Biochemist: The target is the phosphatase-like domain-containing beta-lactamase hydrolase-like protein from an unclassified Xanthomonadaceae bacterium, possibly just one domain of it: MNVSIPVFNPRQGVYSAGQPAAQDWQVFAASGITTVVNMRGPDELGGRDERAEVNAAGMKYLELPIVDGSAINADNAARLQQLLQDADGPVLLHCGSANRAGGLLALMAALNEGQAHAAALEFGRKAGMKSTEAAVQAALATHCNQAEQRC

The starting minibinder has 63 residues: MSLYERLFEAYADELDGDFPAALSQFLDILEAEVARGRITYAEARSAREEFIEEGREELRRRR

Predicted starting complex, target first:
Amino acid sequence: MNVSIPVFNPRQGVYSAGQPAAQDWQVFAASGITTVVNMRGPDELGGRDERAEVNAAGMKYLELPIVDGSAINADNAARLQQLLQDADGPVLLHCGSANRAGGLLALMAALNEGQAHAAALEFGRKAGMKSTEAAVQAALATHCNQAEQRC
Amino acid sequence: MSLYERLFEAYADELDGDFPAALSQFLDILEAEVARGRITYAEARSAREEFIEEGREELRRRR
């Protein structure tokens, strides 16, 4: 995929990236991506109308803001799973560097898909998770304590 | 000196591009500081809010 930024593909039909340039959307669409989920917070928006850019390239545009690791939590992981299940084709998740996208994907894999925590963390790392791994670990610990589940 | 000012000065060379790009990079810096146990999310939120306020003012002055 010839775009201006690194793109991760940790699973068939799921991509993650940092911030695409305006000309990258056509390449994503030509590669078969049908939905873009922007995970940047509202204060990270400039004068750029990303929704219009993505829609002009023929893709659906959704927002799931994850401002920092405190938003990597069970509610947002469930929302992400629902977005992926509802998509009618491959999905691109993006934030500033894929760090937050990778983290939320890891948490979703553990909580919503029932993957072993080591496998979920590796999935996140393949998706661009770096410093958000600590937030994922904390969210997993919180979930286990509240649910009284073995982890 | 505020946490925002210390981190901005320490990482200024890594903050590149327009305001949205610089903010995204600063958020990654804050996340790494939380992961290392150096700051809390409450402290990170305060630094982020100050970056947004001061960063927008600084970019306006440089126009």

Where does it sit?

Structural biologist: Its second and third helices cover a largely polar site, including target D43 to L45, V67 to S70, S97, N99, S131 and T132. I'll mark target residues as such; the rest are the binder's. All structures and outcomes here are computed from predicted interfaces, not measured.

Biochemist: Does S24→P + L27→F + Y41→L enhance binding?

Structural biologist: No, predicted binding falls sharply. Originally, S24 hydrogen-bonds to target E44, L27 rests against that glutamate, and Y41 covers target D68, G69 and S70. The variant has no reliable placement; proline may disrupt helix 2.

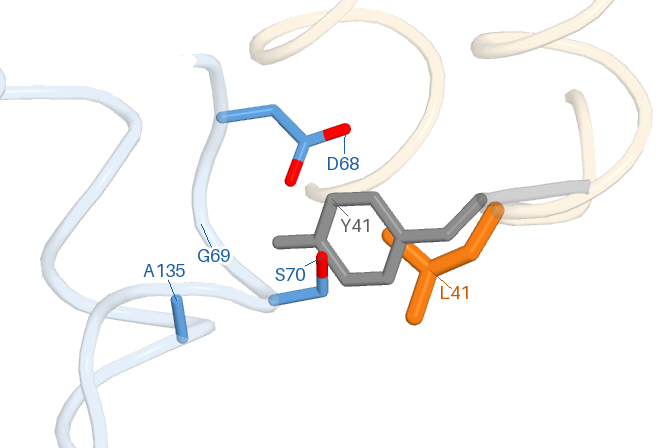
Y41→L is overlaid on the earlier pose, with the old side chain gray, the new orange, and target residues including D68, G69 and S70 blue. Here and below, any dashes link polar atoms that lie close in one sampled model; the text follows the consensus of the predictions, so the two can differ.

Biochemist: Would L27→D + E31→H + Y41→T hurt the binder's grip?

Structural biologist: Yes, severely, in the prediction. E31 normally hydrogen-bonds to the backbone of target G69 and touches target S131 and T132. No trustworthy pose emerges, but histidine may break that bond, and D27 could repel target E44.

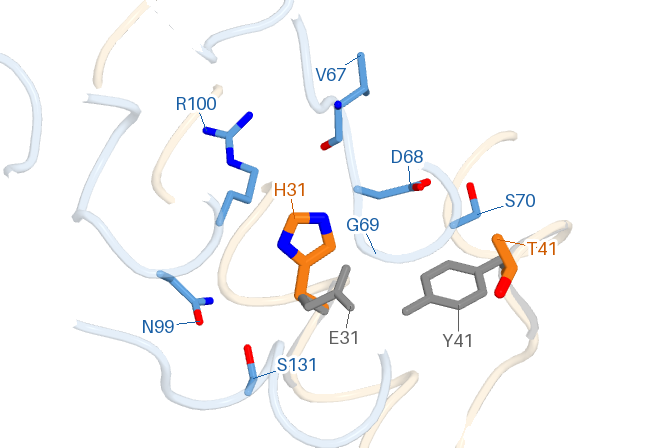
E31→H + Y41→T is laid onto the earlier pose near target D68, G69 and S131.

Biochemist: Is D28→T + E31→D an upgrade over the incumbent?

Structural biologist: No, it's a large predicted downgrade, with uncertain docking. Threonine may lose D28's hydrogen bonds to target S97 and N99, while D31 keeps the charge but may be too short to reach target G69.

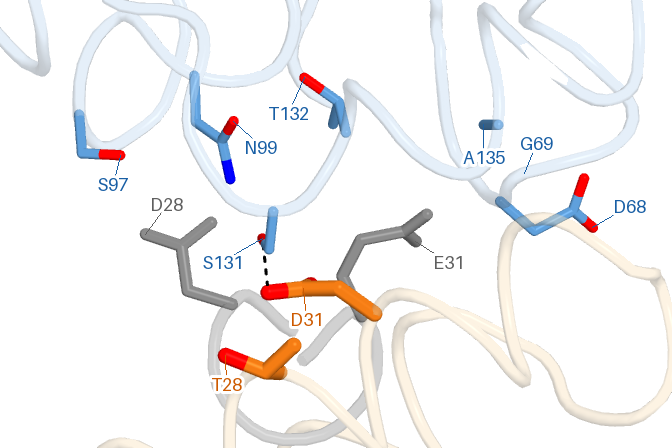
D28→T + E31→D appears with target G69, S97 and N99.

Biochemist: Does S24→Y + E31→K improve binding?

Structural biologist: No, modelled binding is far weaker, and the pose is unresolved. Tyrosine may crowd serine's place beside target E44, and lysine cannot accept a backbone hydrogen bond as glutamate can.

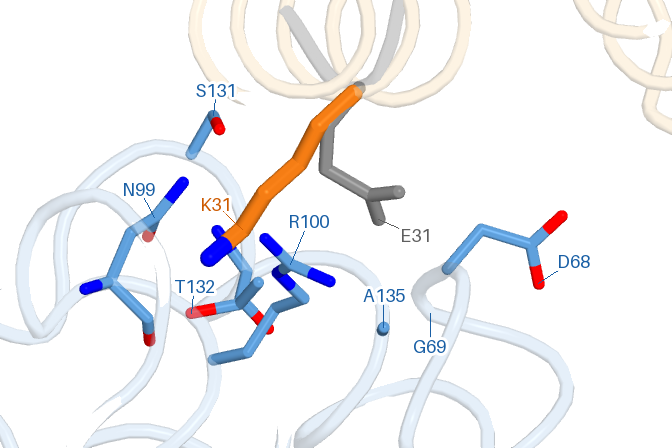
E31→K is overlaid on the earlier pose near target G69, R100 and S131.

Biochemist: Would A10→K + A21→D weaken the grip?

Structural biologist: No, it's predicted to improve it, making this the incumbent. Neither alanine has a steady target contact, nor does K10 in helix 1. D21 in helix 2 gains a salt bridge with target R40, the likelier explanation.

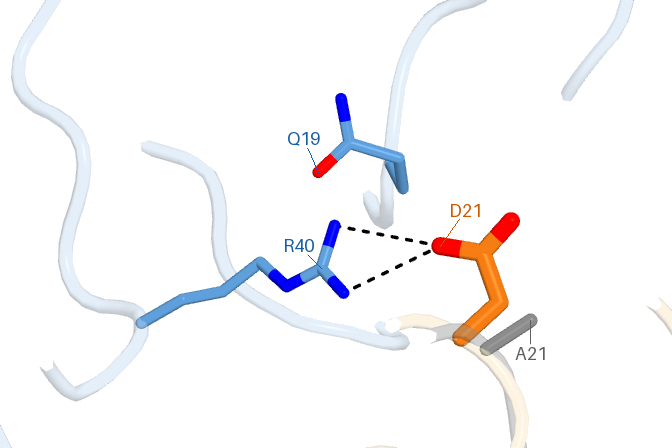
A21→D appears beside target Q19 and R40.

Biochemist: Is P20→E + E31→K + Y41→M an upgrade?

Structural biologist: No, it's a steep computed downgrade, without a dependable pose. P20 nestles against target E44, L45 and G46, its backbone hydrogen-bonding to target R40. Glutamate may suit that acidic neighborhood poorly, though E31 and Y41 go too.

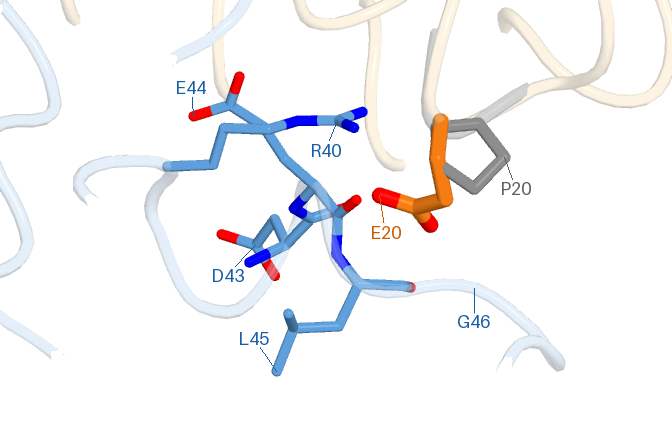
P20→E is laid onto the earlier pose near target R40, E44 and L45.

Biochemist: Does L23→A + S24→T + L27→M enhance binding?

Structural biologist: No, it reduces predicted binding. Alanine loses L23's packing against target D43 and E44. The incumbent's S24 hydrogen-bonds to target R40 and E44; threonine keeps only the first bond and touches target G96 and S97. M27 still meets target E44, but D21's salt bridge and some P20 packing disappear.

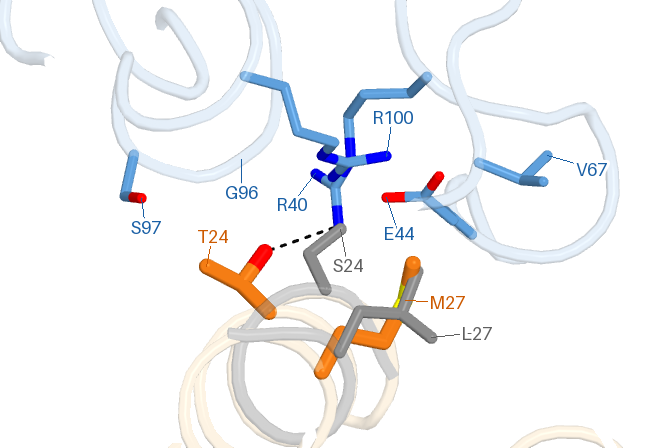
S24→T + L27→M appears with target R40, E44, G96 and S97.

Biochemist: Would S24→R + Y41→Q hurt binding?

Structural biologist: Yes, expected binding drops greatly, and the binder cannot be placed reliably. Arginine may crowd and repel target R40, while glutamine gives up Y41's broad aromatic surface.

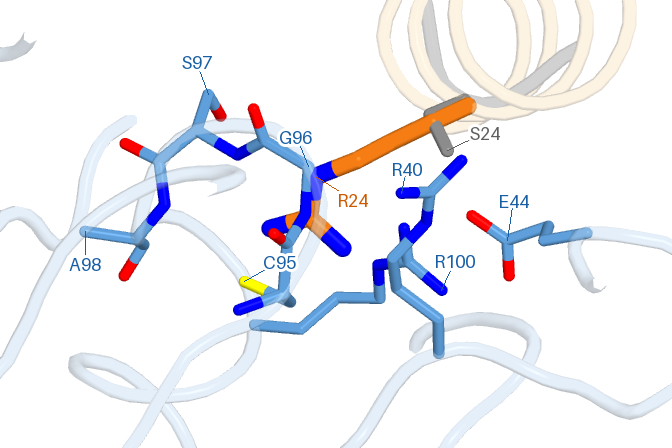
S24→R is overlaid on the earlier pose near target R40, E44 and R100.

Biochemist: Is D21→Y + Y41→H a step up?

Structural biologist: No, it's a predicted step down. Y21 trades the salt bridge for packing against target Q19 and R40. The smaller H41 touches only target G69, and contact with target V67 passes from R48 to L27.

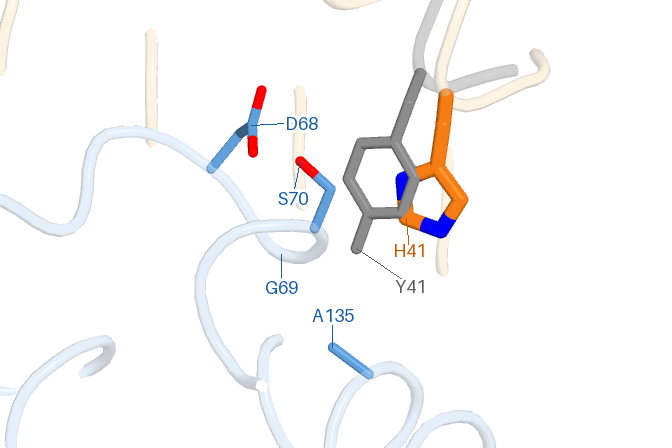
Y41→H appears beside target D68, G69 and S70.

Biochemist: Does L23→F + A35→P strengthen binding?

Structural biologist: No, computed binding is much weaker. F23 retains leucine's partners, target D43 and E44, while position 35 shifts from target S131 to A134. P20 loses target E44 and D21 its salt bridge, so the ring's bulk or the proline may displace helix 2.

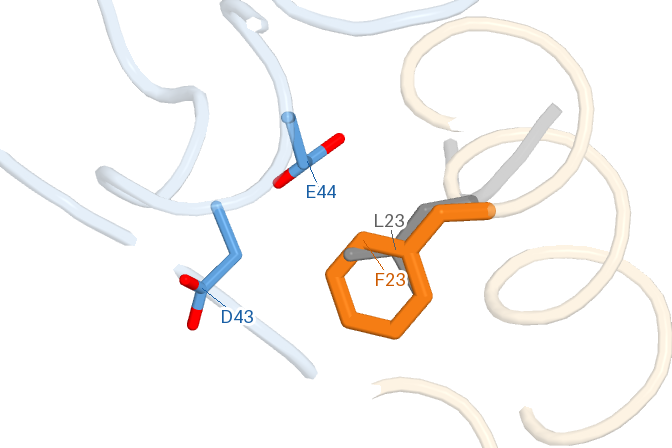
L23→F appears beside target D43 and E44.

Biochemist: Would L27→Q + E33→Q + E54→K loosen the grip?

Structural biologist: No, the modelled grip improves, and this becomes the incumbent. Position 27 moves from target E44 to D68. R45 takes over R48's salt bridge with target D68 and hydrogen-bonds to target S70. Positions 33 and 54 make no steady contact before or after, though shedding negative charge may suit this acidic site.

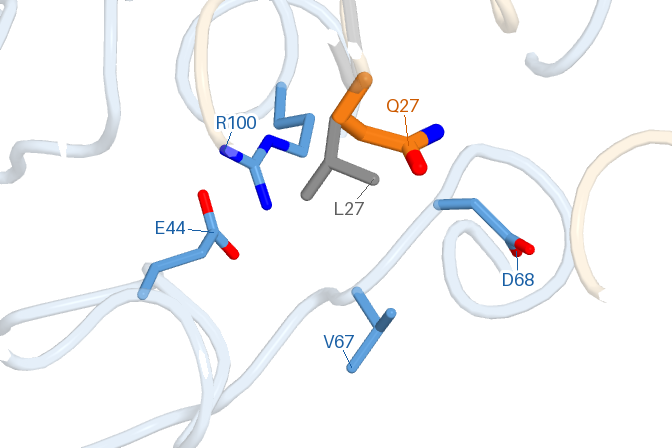
L27→Q appears with target E44, V67 and D68.

Biochemist: Is D21→A + E31→Q + Y41→E an upgrade?

Structural biologist: No, it's a major predicted downgrade. Q31 preserves glutamate's contacts, but A21 only grazes target R40, losing the salt bridge. E41 still touches target G69 but brings a negative charge near target D68, probably causing repulsion.

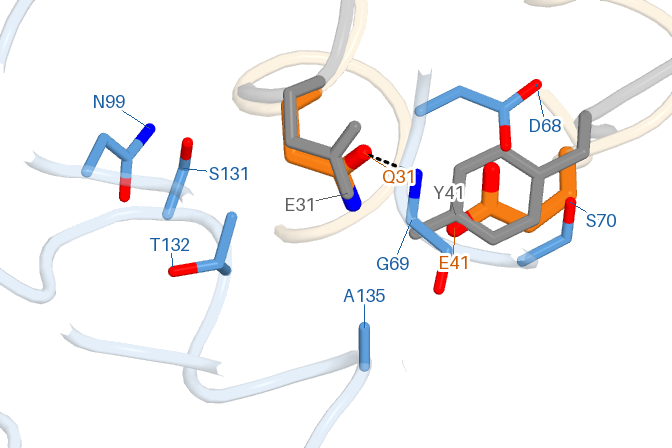
E31→Q + Y41→E appears with target D68, G69 and S131.

Biochemist: Does L23→F + Q27→R + E31→Q enhance binding?

Structural biologist: No, predicted binding plunges. With no credible pose, contacts cannot explain why. Arginine might fit poorly where Q27 meets target D68, but the other two swaps also occur in earlier losing designs.

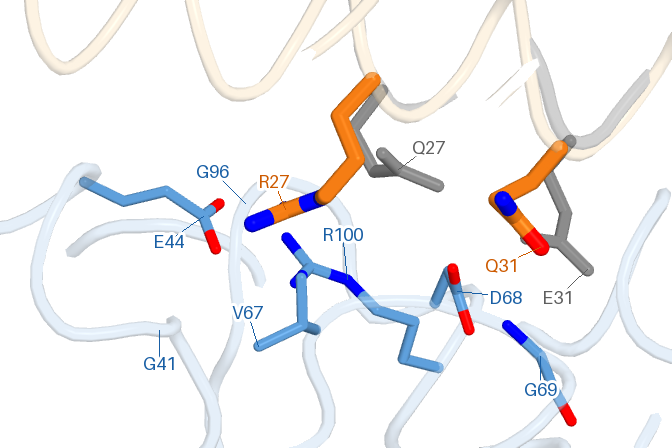
Q27→R + E31→Q is overlaid on the earlier pose near target D68, G69 and R100.

Biochemist: Would S24→P + E31→R + A35→Q hurt the grip?

Structural biologist: Yes, it's expected to weaken greatly, and placement is uncertain. Proline removes S24's hydroxyl and may strain the helix, arginine reverses E31's charge, and glutamine adds bulk where A35 meets target S131.

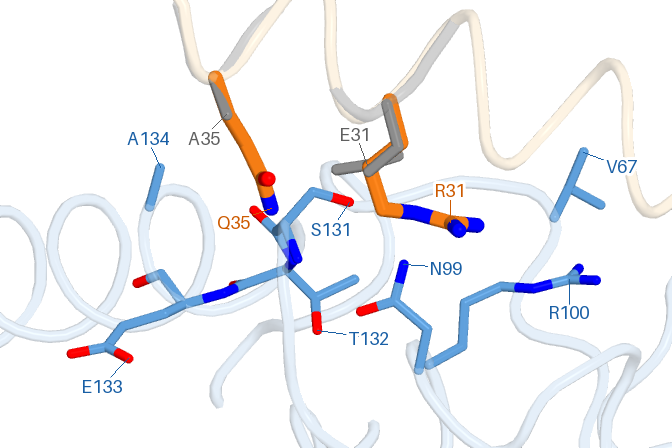
E31→R + A35→Q is laid onto the earlier pose near target R100, S131 and T132.

Biochemist: Is K10→A + Q27→L + Q33→E an upgrade?

Structural biologist: No, it's a predicted sideways move, so the incumbent stays. L27 returns to target E44, R48 regains its bridge to target D68, and positions 10 and 33 still lack steady contacts. Only D21 and K54 now differ from the start, suggesting that pair suffices for the gain.

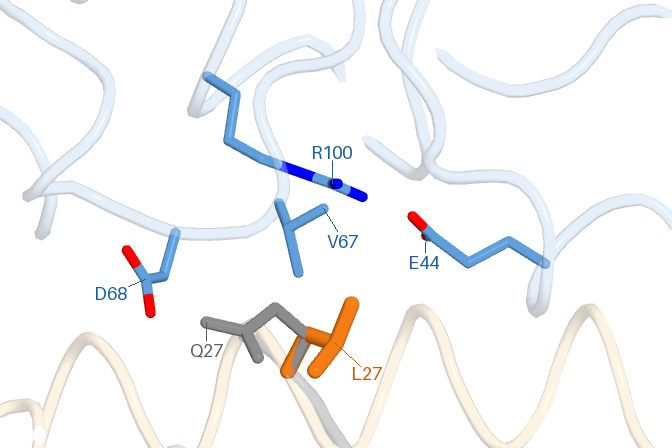
Q27→L appears with target E44, V67 and D68.

Biochemist: Does L23→Q + R48→K improve binding?

Structural biologist: No, modelled binding declines. R48 bridges to target D43 and leans on target V67, whereas lysine merely brushes target E44 and V67. Q23, S24 and Q27 gain hydrogen bonds to the backbones of target D43, G96 and V67, respectively. These apparently cannot offset the lost bridge and the lost packing of L23 and P20.

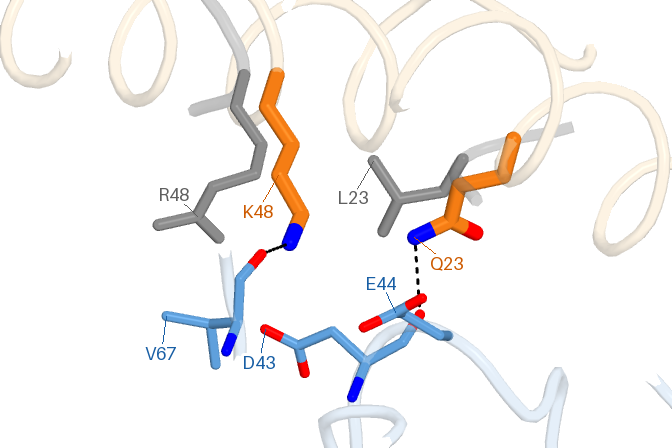
L23→Q + R48→K appears with target D43, E44 and V67.

Biochemist: Which design comes out best overall?

Structural biologist: The incumbent, carrying A10→K + A21→D + L27→Q + E33→Q + E54→K. It has a confidently modelled interface and better predicted binding than the start: MSLYERLFEKYADELDGDFPDALSQFQDILEAQVARGRITYAEARSAREEFIEKGREELRRRR

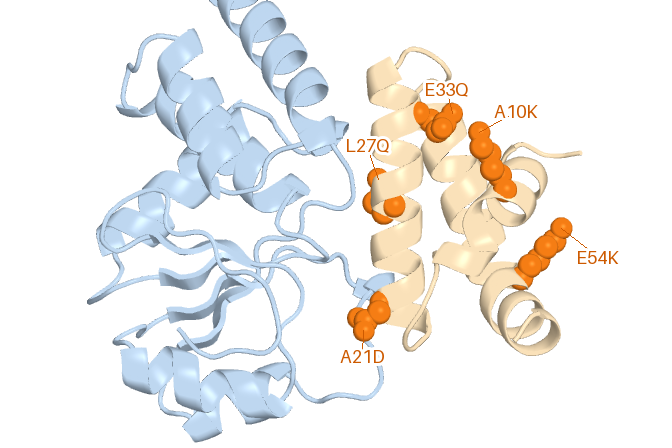
The final complex shows the target in pale blue and the binder in pale orange, with changed side chains as orange spheres.

Biochemist: What does this target want from a binder?

Structural biologist: Along helix 2, the predictions favor acidic side chains with specific partners: D21 for target R40, D28 for target S97 and N99, and E31 for the backbone of target G69. They favor P20 and L23 packing around target E44, a small hydroxyl at 24, and alanine at 35. Position 27 accepts leucine or glutamine.

On helix 3, they favor tyrosine at 41 over target D68 to S70, arginines at 45 and 48 pairing with target D68 and D43, and I52 packing against target D43.

They disfavor designs with proline at 24 or 35, bulky residues at 24, positive charge at 31, or negative charge at 41. Because every design combines swaps, these preferences for single positions remain inferences.